Reshaping a nanobody against the small subunit of a nitrite reductase

Our target was the small subunit of a bacterial assimilatory nitrite reductase (NAD(P)H), with this sequence: MNWLDICALEEINVLGSRIIAGPKGDIAIFRTSNDEVFALDDRCPHKGGPLSQGLIYGKRVACPLHNWQIELESGEAVAPDVGCAHRHHAKVESGRVLLAFAQRN

Our binder, a nanobody of 124 residues, began as: DVQLVESGGGLVQPGGSLRLSCAASGFTFSSYNMGWFRQAPGKEREFIGAISRKGDDKYYAVSEKGRFTISRDNSKNTLYLQMNSLRPEDTAVYYCAASSRRYVPVFDELFDYWGQGTLVTVSS

This is the structural model for those sequences.
Amino acid sequence: MNWLDICALEEINVLGSRIIAGPKGDIAIFRTSNDEVFALDDRCPHKGGPLSQGLIYGKRVACPLHNWQIELESGEAVAPDVGCAHRHHAKVESGRVLLAFAQRN
Amino acid sequence: DVQLVESGGGLVQPGGSLRLSCAASGFTFSSYNMGWFRQAPGKEREFIGAISRKGDDKYYAVSEKGRFTISRDNSKNTLYLQMNSLRPEDTAVYYCAASSRRYVPVFDELFDYWGQGTLVTVSS
């Protein structure tokens, strides 16, 4: 698994995100209020809205277009909605945000 | 008429340093994200690092661990790669690449223009 060094954690606003170009579209790296990071395709499973522009609360993000709630840890839409934003691997190590893309088929 | 021309490669001993340059022409350099890749014989091309069009965001493969530093000078239309603490496994052809994507890419298929490469050989 090839990790990328993205930035210092402090360079992502709390309850904000950083965006990087991925092979199947943009990828958003989210920072929660507890300084956890999560990476998802920056596309809501409903209509493709940019999750990076959504409201983060707890470990969820609300899509700005139609307010679907997406679990940051799994990428799955919160019931009763159904769908998934593809999840990538993100972590904080020694104050740095690291990203690894999920394996492609 | 777009050209990216790498230079600065050569033979260097283990532990040594090299600075690679990539001279760009034929496009508005400051409007492009830039990246460095390398390809060793018999291996797939691998990502080294990328830098945003303004130079304010830099991304590196963690395997390079602070040995390599990417930079750019938009007034000279030039991209740089400073390589320190070189080892024999760094022997490869090094390529610069340019992307007009909104966000910085780190996959080779997302880069629009490529240089022809410069050979770096690290050998005692």
């Amino acid at each position: 698994m090839n990790w990328l060094d993205i930035c210092a954690l402090e360079e992502i606003n709390v309850l904000g995100s950083r965006i990087i170009a991925g092979p199947k579209g943009d990828i958003a790296i989210f920072r929660t209020s507890n300084d956890e990071v999560f990476a998802l395709d920056d596309r809501c499973p409903h209509k493709g809205g940019p999750l990076s522009q959504g409201l983060i609360y707890g470990k969820r993000v609300a899509c700005p277009l139609h307010n679907w709630q997406i679990e940051l840890e799994s990428g799955e839409a919160v019931a009763p909605d159904v769908g998934c934003a593809h999840r990538h691997h993100a972590k904080v190590e020694s104050g740095r945000v690291l990203l690894a893309f999920a394996q492609r088929n | 008429d777009v050209q990216l021309v790498e230079s600065g490669g050569g033979l260097v001993q283990p532990g040594g340093s090299l600075r690679l340059s990539c001279a760009a022409s034929g496009f508005t350099f400051s409007s492009y994200n830039m990246g460095w890749f390398r390809q060793a014989p018999g291996k797939e091309r691998e990502f080294i690092g990328a830098i945003s069009r303004k130079g304010d965001d830099k991304y590196y493969a963690v395997s390079e661990k602070g040995r390599f530093t990417i930079s750019r000078d938009n007034s000279k239309n030039t991209l740089y790669l400073q390589m320190n603490s070189l080892r024999p496994e760094d022997t490869a052809v090094y390529y610069c690449a340019a992307s007009s994507r909104r966000y910085v890419p780190v996959f080779d298929e997302l880069f629009d223009y490529w240089g022809q490469g410069t050979l770096v050989t690290v050998s005692s």

Let's look at the site, numbering sequentially along each chain rather than by an antibody scheme. The binder's framework residues Tyr60 and Val62 made backbone hydrogen bonds with target Asp5 and Trp3, and Asp57 in CDR2 formed a salt bridge with target Arg18. CDR3 lay along the target from Ile19 to Pro23 and also reached its Leu4, Asp26 and Phe101. Nothing was measured at the bench: structures and binding effects alike were computed. Each mutant was built on the best design so far, the working design, and compared with it.

Mutant 1. We began in CDR2 with Tyr59→Val. The tyrosine had rested on target Ile6 and Ile20 and hydrogen-bonded to target Arg18. The predicted verdict was stabilizing for binding, and this became the working design. Valine kept only the Ile6 contact, so perhaps a compact nonpolar side chain fitted more comfortably against these strands.

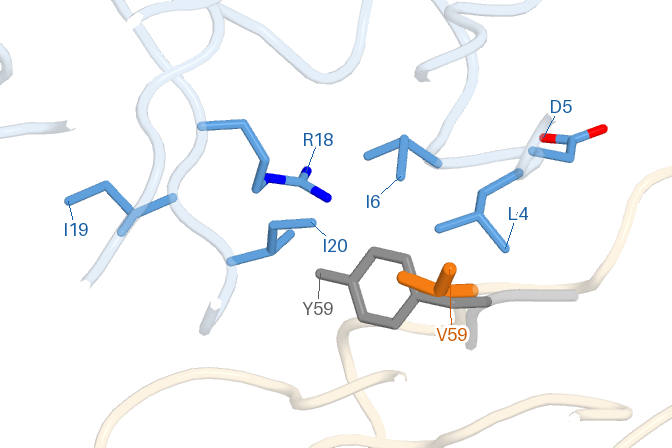
Binder Tyr59→Val near target Ile6, Arg18 and Ile20, with the old side chain gray, the new one orange and target residues blue. These views use one predicted model apiece and draw its polar contacts as dashes; the text counts only contacts that most of the models share.

Mutant 2. Arg101→Gln/Pro105→Tyr changed CDR3, where the arginine had grazed target Ala21 and Gly22, and the proline only Ala21. With both applied, predicted binding was greatly reduced, and we kept neither. The complex could not be placed reliably. The proline may have shaped the loop, but the substitutions were not tested separately.

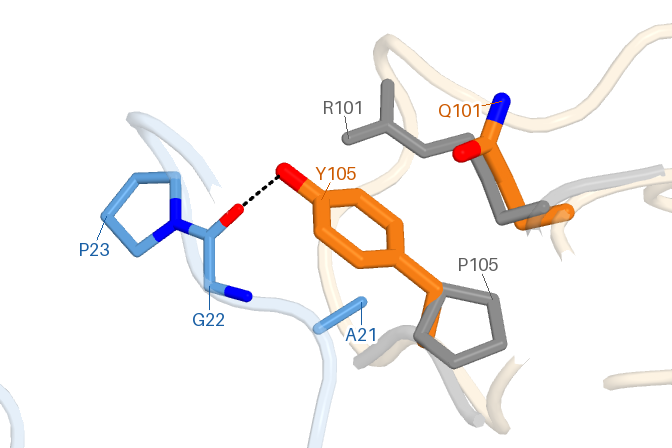
Binder Arg101→Gln/Pro105→Tyr beside target Ala21, Gly22 and Pro23.

Mutant 3. Phe107→Leu replaced a CDR3 ring that lay against target Pro23 and Phe101. Computed binding held about steady, and the working design stayed as it was. Leucine reached the same partners, although binder Leu110 lost touch with target Pro23. Apparently this packing did not require an aromatic ring.

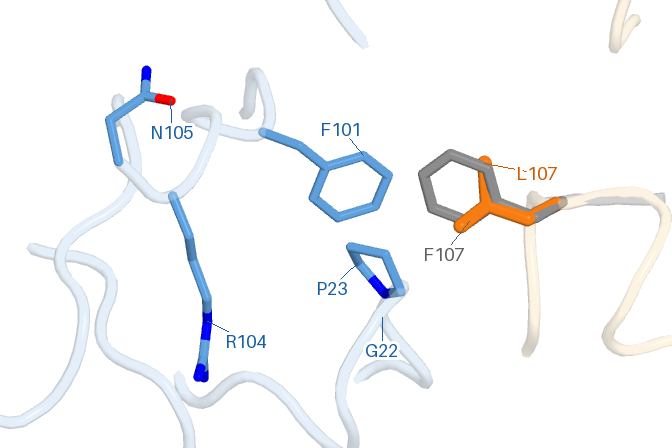
Binder Phe107→Leu with target Pro23 and Phe101.

Mutant 4. Back in CDR2, Lys58→Leu altered a residue that only brushed target Asp5 and Ile6. Were the binder to take it on, we would expect essentially no change in binding, and it was not adopted. Leucine stayed just as peripheral, which probably explains why losing the charge mattered little.

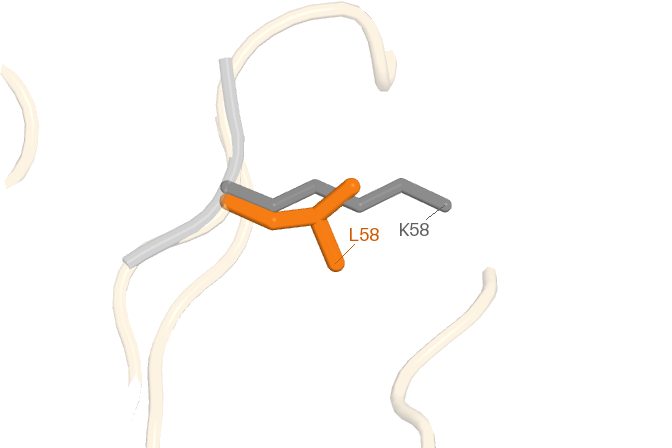
Binder Lys58→Leu, with no target residue near enough to draw.

Mutant 5. Leu110→Tyr enlarged a CDR3 residue that sat against target Ala21, Gly22 and Pro23. Introducing it was predicted to lower binding sharply, so leucine stayed. Tyrosine still touched Pro23 and hydrogen-bonded to the backbone of Gly22 and Pro23, while binder Val59 reached target Leu4. The new bonds seemingly could not make up for leucine's close nonpolar fit.

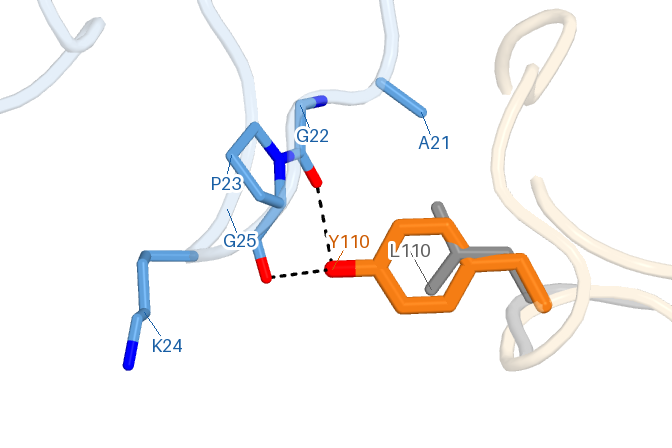
Binder Leu110→Tyr along target residues Ala21 to Gly25.

Mutant 6. Leu110→Phe replaced that same leucine over target Ala21, Gly22 and Pro23. In the prediction, this mutant performed far worse than the working design and was dropped. No dependable arrangement of the complex emerged. Taken with the tyrosine result, this suggested that the bulky ring was the difficulty, with or without a hydroxyl.

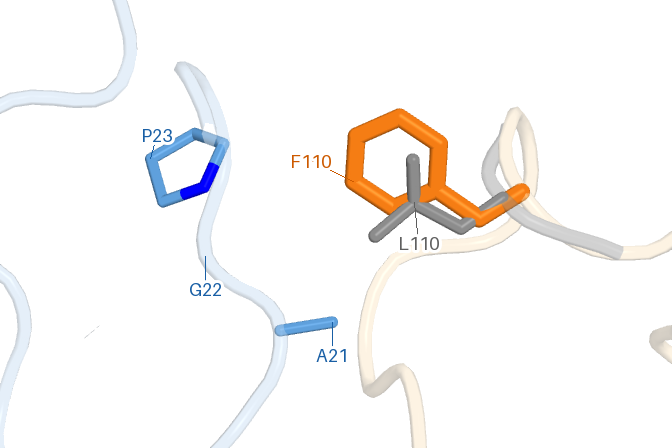
Binder Leu110→Phe beside target Ala21, Gly22 and Pro23.

Mutant 7. Arg101→Asp/Leu110→Gln changed both the arginine skimming target Ala21 and Gly22 and the leucine covering that stretch. The computed verdict was destabilizing, and the pair was set aside. Aspartate grazed Ala21, glutamine hydrogen-bonded to the backbone of Ala21 and Gly22, and binder Val59 gained target Leu4 and Ile20. Trading packing for polar bonds may again have been costly, though the charge reversal could also have contributed.

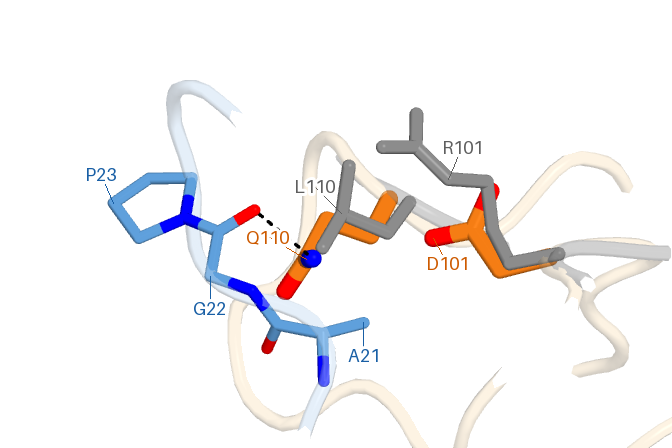
Binder Arg101→Asp/Leu110→Gln with target Ala21, Gly22 and Pro23.

Mutant 8. In Val59→Arg/Arg101→Phe, the valine had leaned on target Ile6, and the arginine had lightly touched target Ala21 and Gly22. With these applied, binding was expected to be much reduced, and neither was retained. The binder's position was too uncertain to read contacts. A long, charged side chain may suit the surface around Ile6 poorly, but we could not assign the loss to either substitution.

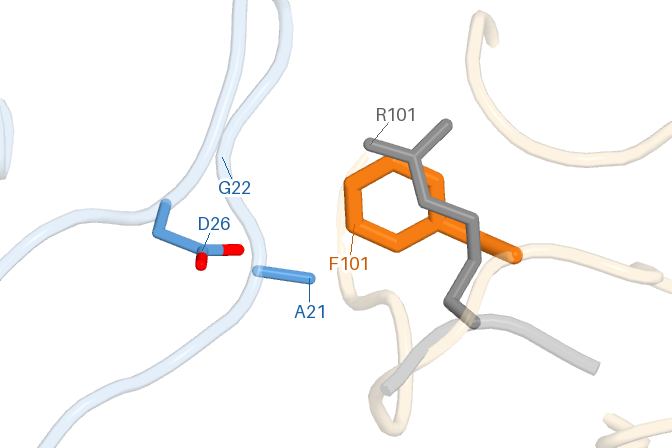
Binder Arg101→Phe near target Ala21, Gly22 and Asp26.

Mutant 9. Val59→Tyr/Val104→Ile replaced the valine on target Ile6 and a CDR3 valine whose backbone paired with that of target Ala21. Modelled binding worsened greatly, so both valines remained. There was no trustworthy structure to explain this. Restoring tyrosine presumably gave back the earlier gain, but isoleucine's share was unknown.

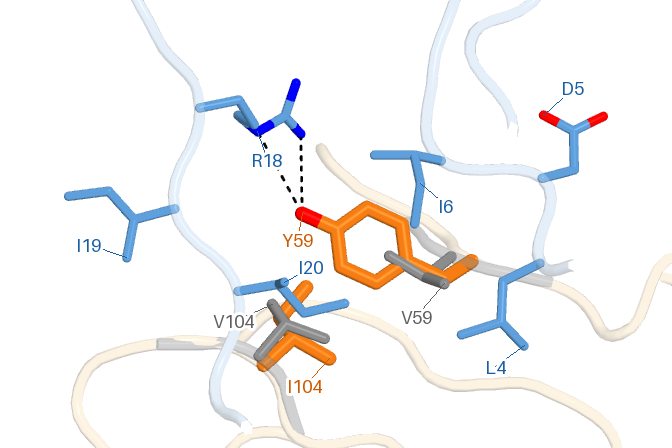
Binder Val59→Tyr/Val104→Ile with target Ile6, Arg18 and Ile20.

Mutant 10. Val104→Leu/Phe107→Leu involved that backbone partner of target Ala21 and the ring on target Pro23 and Phe101. Were the binder to carry both, the predicted result would be about the same binding, and the working design stood. The leucines preserved those contacts, while binder Leu110 again lost Pro23. Position 104 probably had some latitude because it bonded through its main chain.

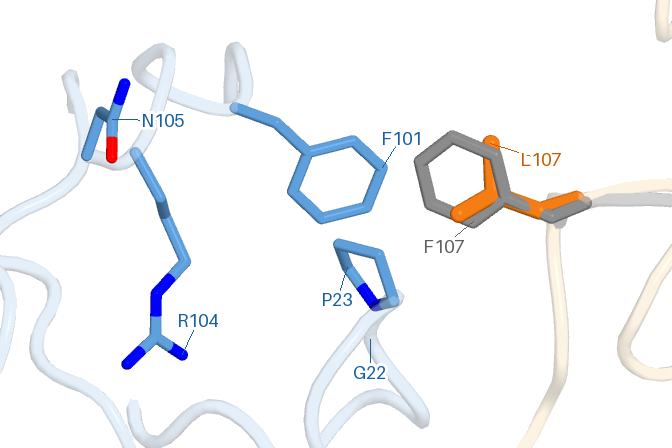
Binder Phe107→Leu near target Gly22, Pro23 and Phe101.

Mutant 11. Val106→Ile added one carbon to a CDR3 residue nestled against target Leu4 and Phe101. Introducing it lowered computed binding steeply, and it was discarded. Isoleucine kept Leu4 but exchanged Phe101 for target Ile20. Its branched shape may have been unable to span the patch as valine did.

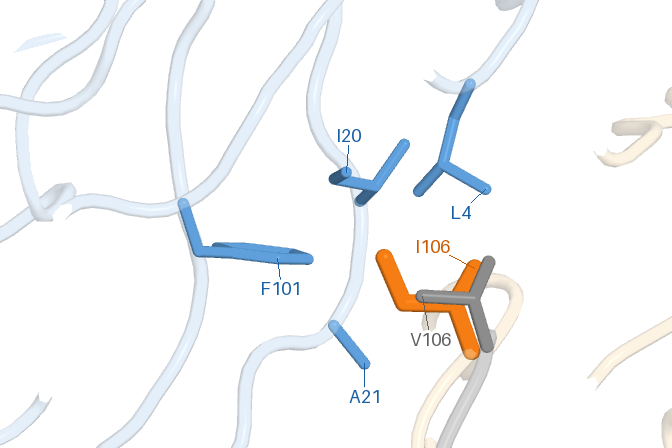
Binder Val106→Ile among target Leu4, Ile20, Ala21 and Phe101.

Mutant 12. Tyr103→Thr removed a CDR3 ring spread across target Ile19, Ile20, Ala21 and Asp26. This mutant was predicted to perform far worse than the working design, so tyrosine stayed. Threonine lost Ile20, kept the others and hydrogen-bonded to Asp26, while binder Val106 picked up Ile20. The ring's broad surface was likely worth more than the added bond.

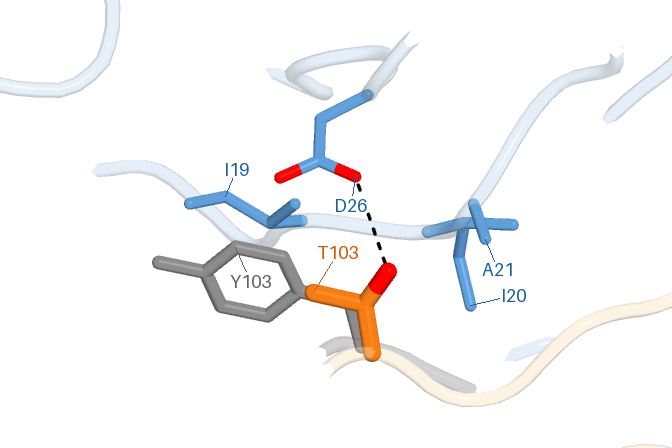
Binder Tyr103→Thr with target Ile19, Ile20, Ala21 and Asp26.

Mutant 13. Val104→Ala trimmed the residue whose backbone bonded to target Ala21. The modelled verdict was strongly destabilizing, and we kept valine. Alanine lost that bond and merely brushed target Ile20 and Ala21. Elsewhere, binder Val59 gained target Ile20 and binder Leu110 lost target Pro23. Valine favors an extended backbone, and a side chain of suitable size and shape may have helped hold the pairing in place.

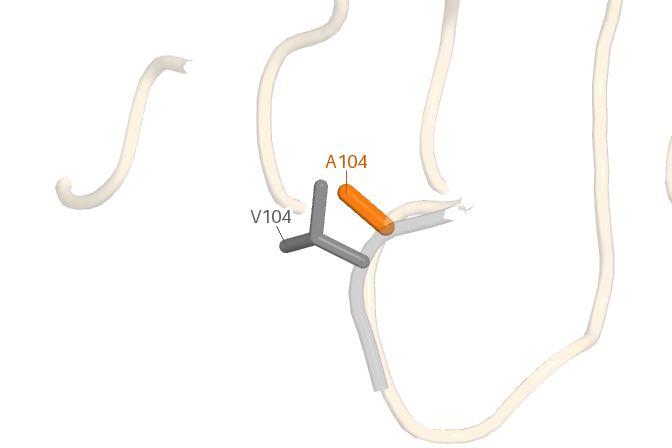
Binder Val104→Ala, with no target residue close enough to show.

Mutant 14. Val59→Asp/Leu110→Glu put acids where the binder had covered target Ile6 and the stretch from Ala21 to Pro23. With both applied, predicted binding fell a long way, and neither went forward. The complex had no reliable placement. Burying charge against largely nonpolar surfaces was a plausible cost at either position.

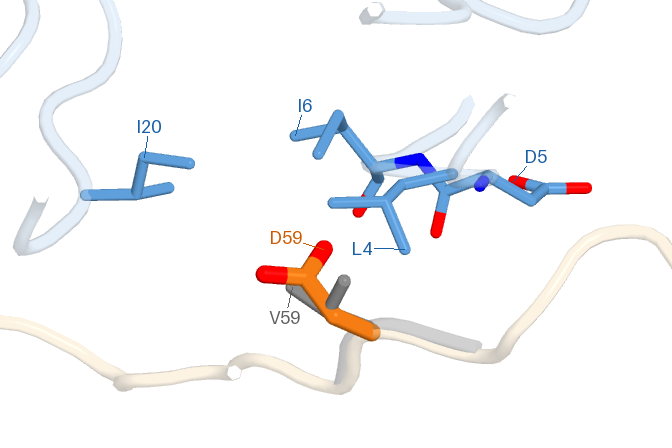
Binder Val59→Asp, laid onto the earlier design's pose, near target Leu4, Asp5, Ile6 and Ile20.

Mutant 15. Phe107→His returned to the ring on target Pro23 and Phe101. Computed binding improved, and histidine joined the working design. It kept only Pro23, which binder Leu110 lost, while binder Val106 gained packing against target Ile20 and a backbone hydrogen bond with target Ala21. The smaller, more polar ring may have let the loop settle along the target strand. Size alone seemed insufficient, since leucine had been neutral.

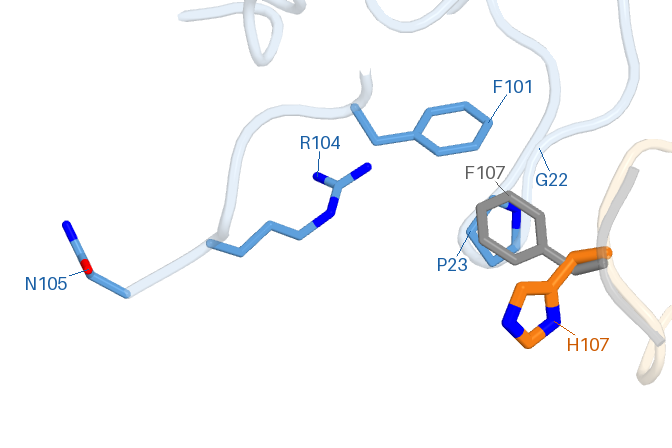
Binder Phe107→His near target Pro23, Phe101 and Arg104.

Mutant 16. Val106→Tyr/Glu109→Arg changed a valine that now touched target Leu4, Ile20 and Phe101 and bonded to target Ala21, along with a CDR3 glutamate that had no stable partner. Taking on both gave a predicted improvement in binding, and both were kept. Tyrosine lost the Ala21 bond but retained the packing, extended to target Gly22 and Pro23, and hydrogen-bonded through its backbone to target Gln103. Arginine only grazed Pro23. Binder Glu44 gained a salt bridge with target Arg104, and binder Phe47 and Val59 reached target Phe101 and Ile20, respectively. Fuller coverage of the nonpolar patch was an appealing explanation, but the charge reversal might also have mattered.

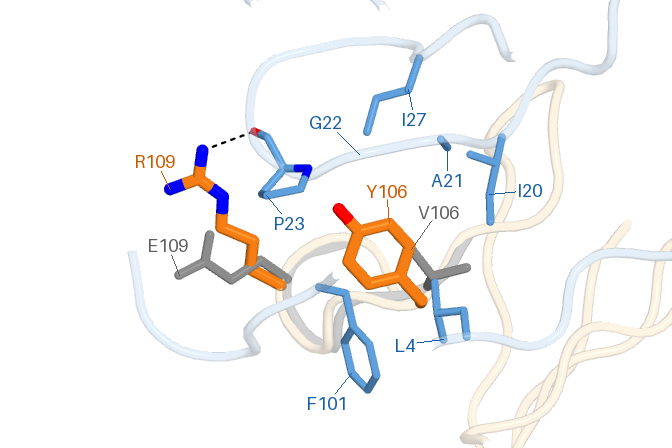
Binder Val106→Tyr/Glu109→Arg with target Leu4, Ile20, Pro23 and Phe101.

The best design overall carried Tyr59→Val/Val106→Tyr/Phe107→His/Glu109→Arg. It was predicted to bind far better than the start, with a confidently modelled interface, and it read: DVQLVESGGGLVQPGGSLRLSCAASGFTFSSYNMGWFRQAPGKEREFIGAISRKGDDKVYAVSEKGRFTISRDNSKNTLYLQMNSLRPEDTAVYYCAASSRRYVPYHDRLFDYWGQGTLVTVSS

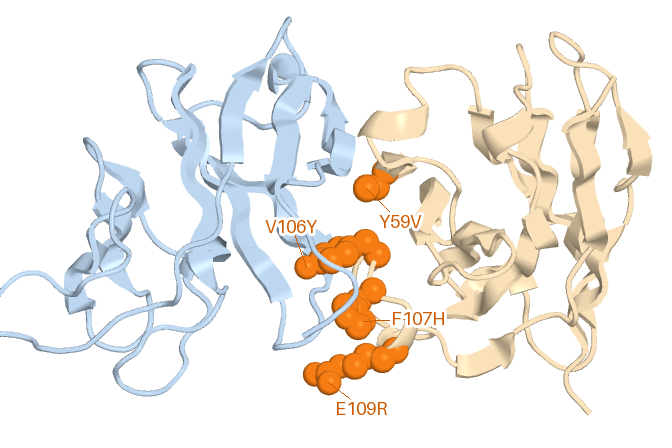
The whole final complex, with the target pale blue, the binder pale orange and side chains that differ from the start as orange spheres.

So what did this target want from a binder? The predictions favored backbone pairing surrounded by well-fitted nonpolar packing. Binder Tyr60, Val62 and Val104 paired with target Asp5, Trp3 and Ala21, while binder Asp57 and Glu44 formed salt bridges with target Arg18 and Arg104. Of those binder positions, only 104 was varied, and it accepted valine or, in a double mutant, leucine.

Elsewhere on the binder, the predictions favored compact valine at 59, broad tyrosine at 103, histidine at 107 and leucine at 110. They also favored tyrosine at 106, spanning target Leu4, Ile20 and Phe101, though it was seen only with binder Arg109. They argued against alanine at 104, threonine at 103, isoleucine at 106, aromatic rings at 110 and, on the weaker evidence of double mutants, charge at 59 or 110. Where a side chain gave up nonpolar packing to gain a hydrogen bond, predicted binding suffered.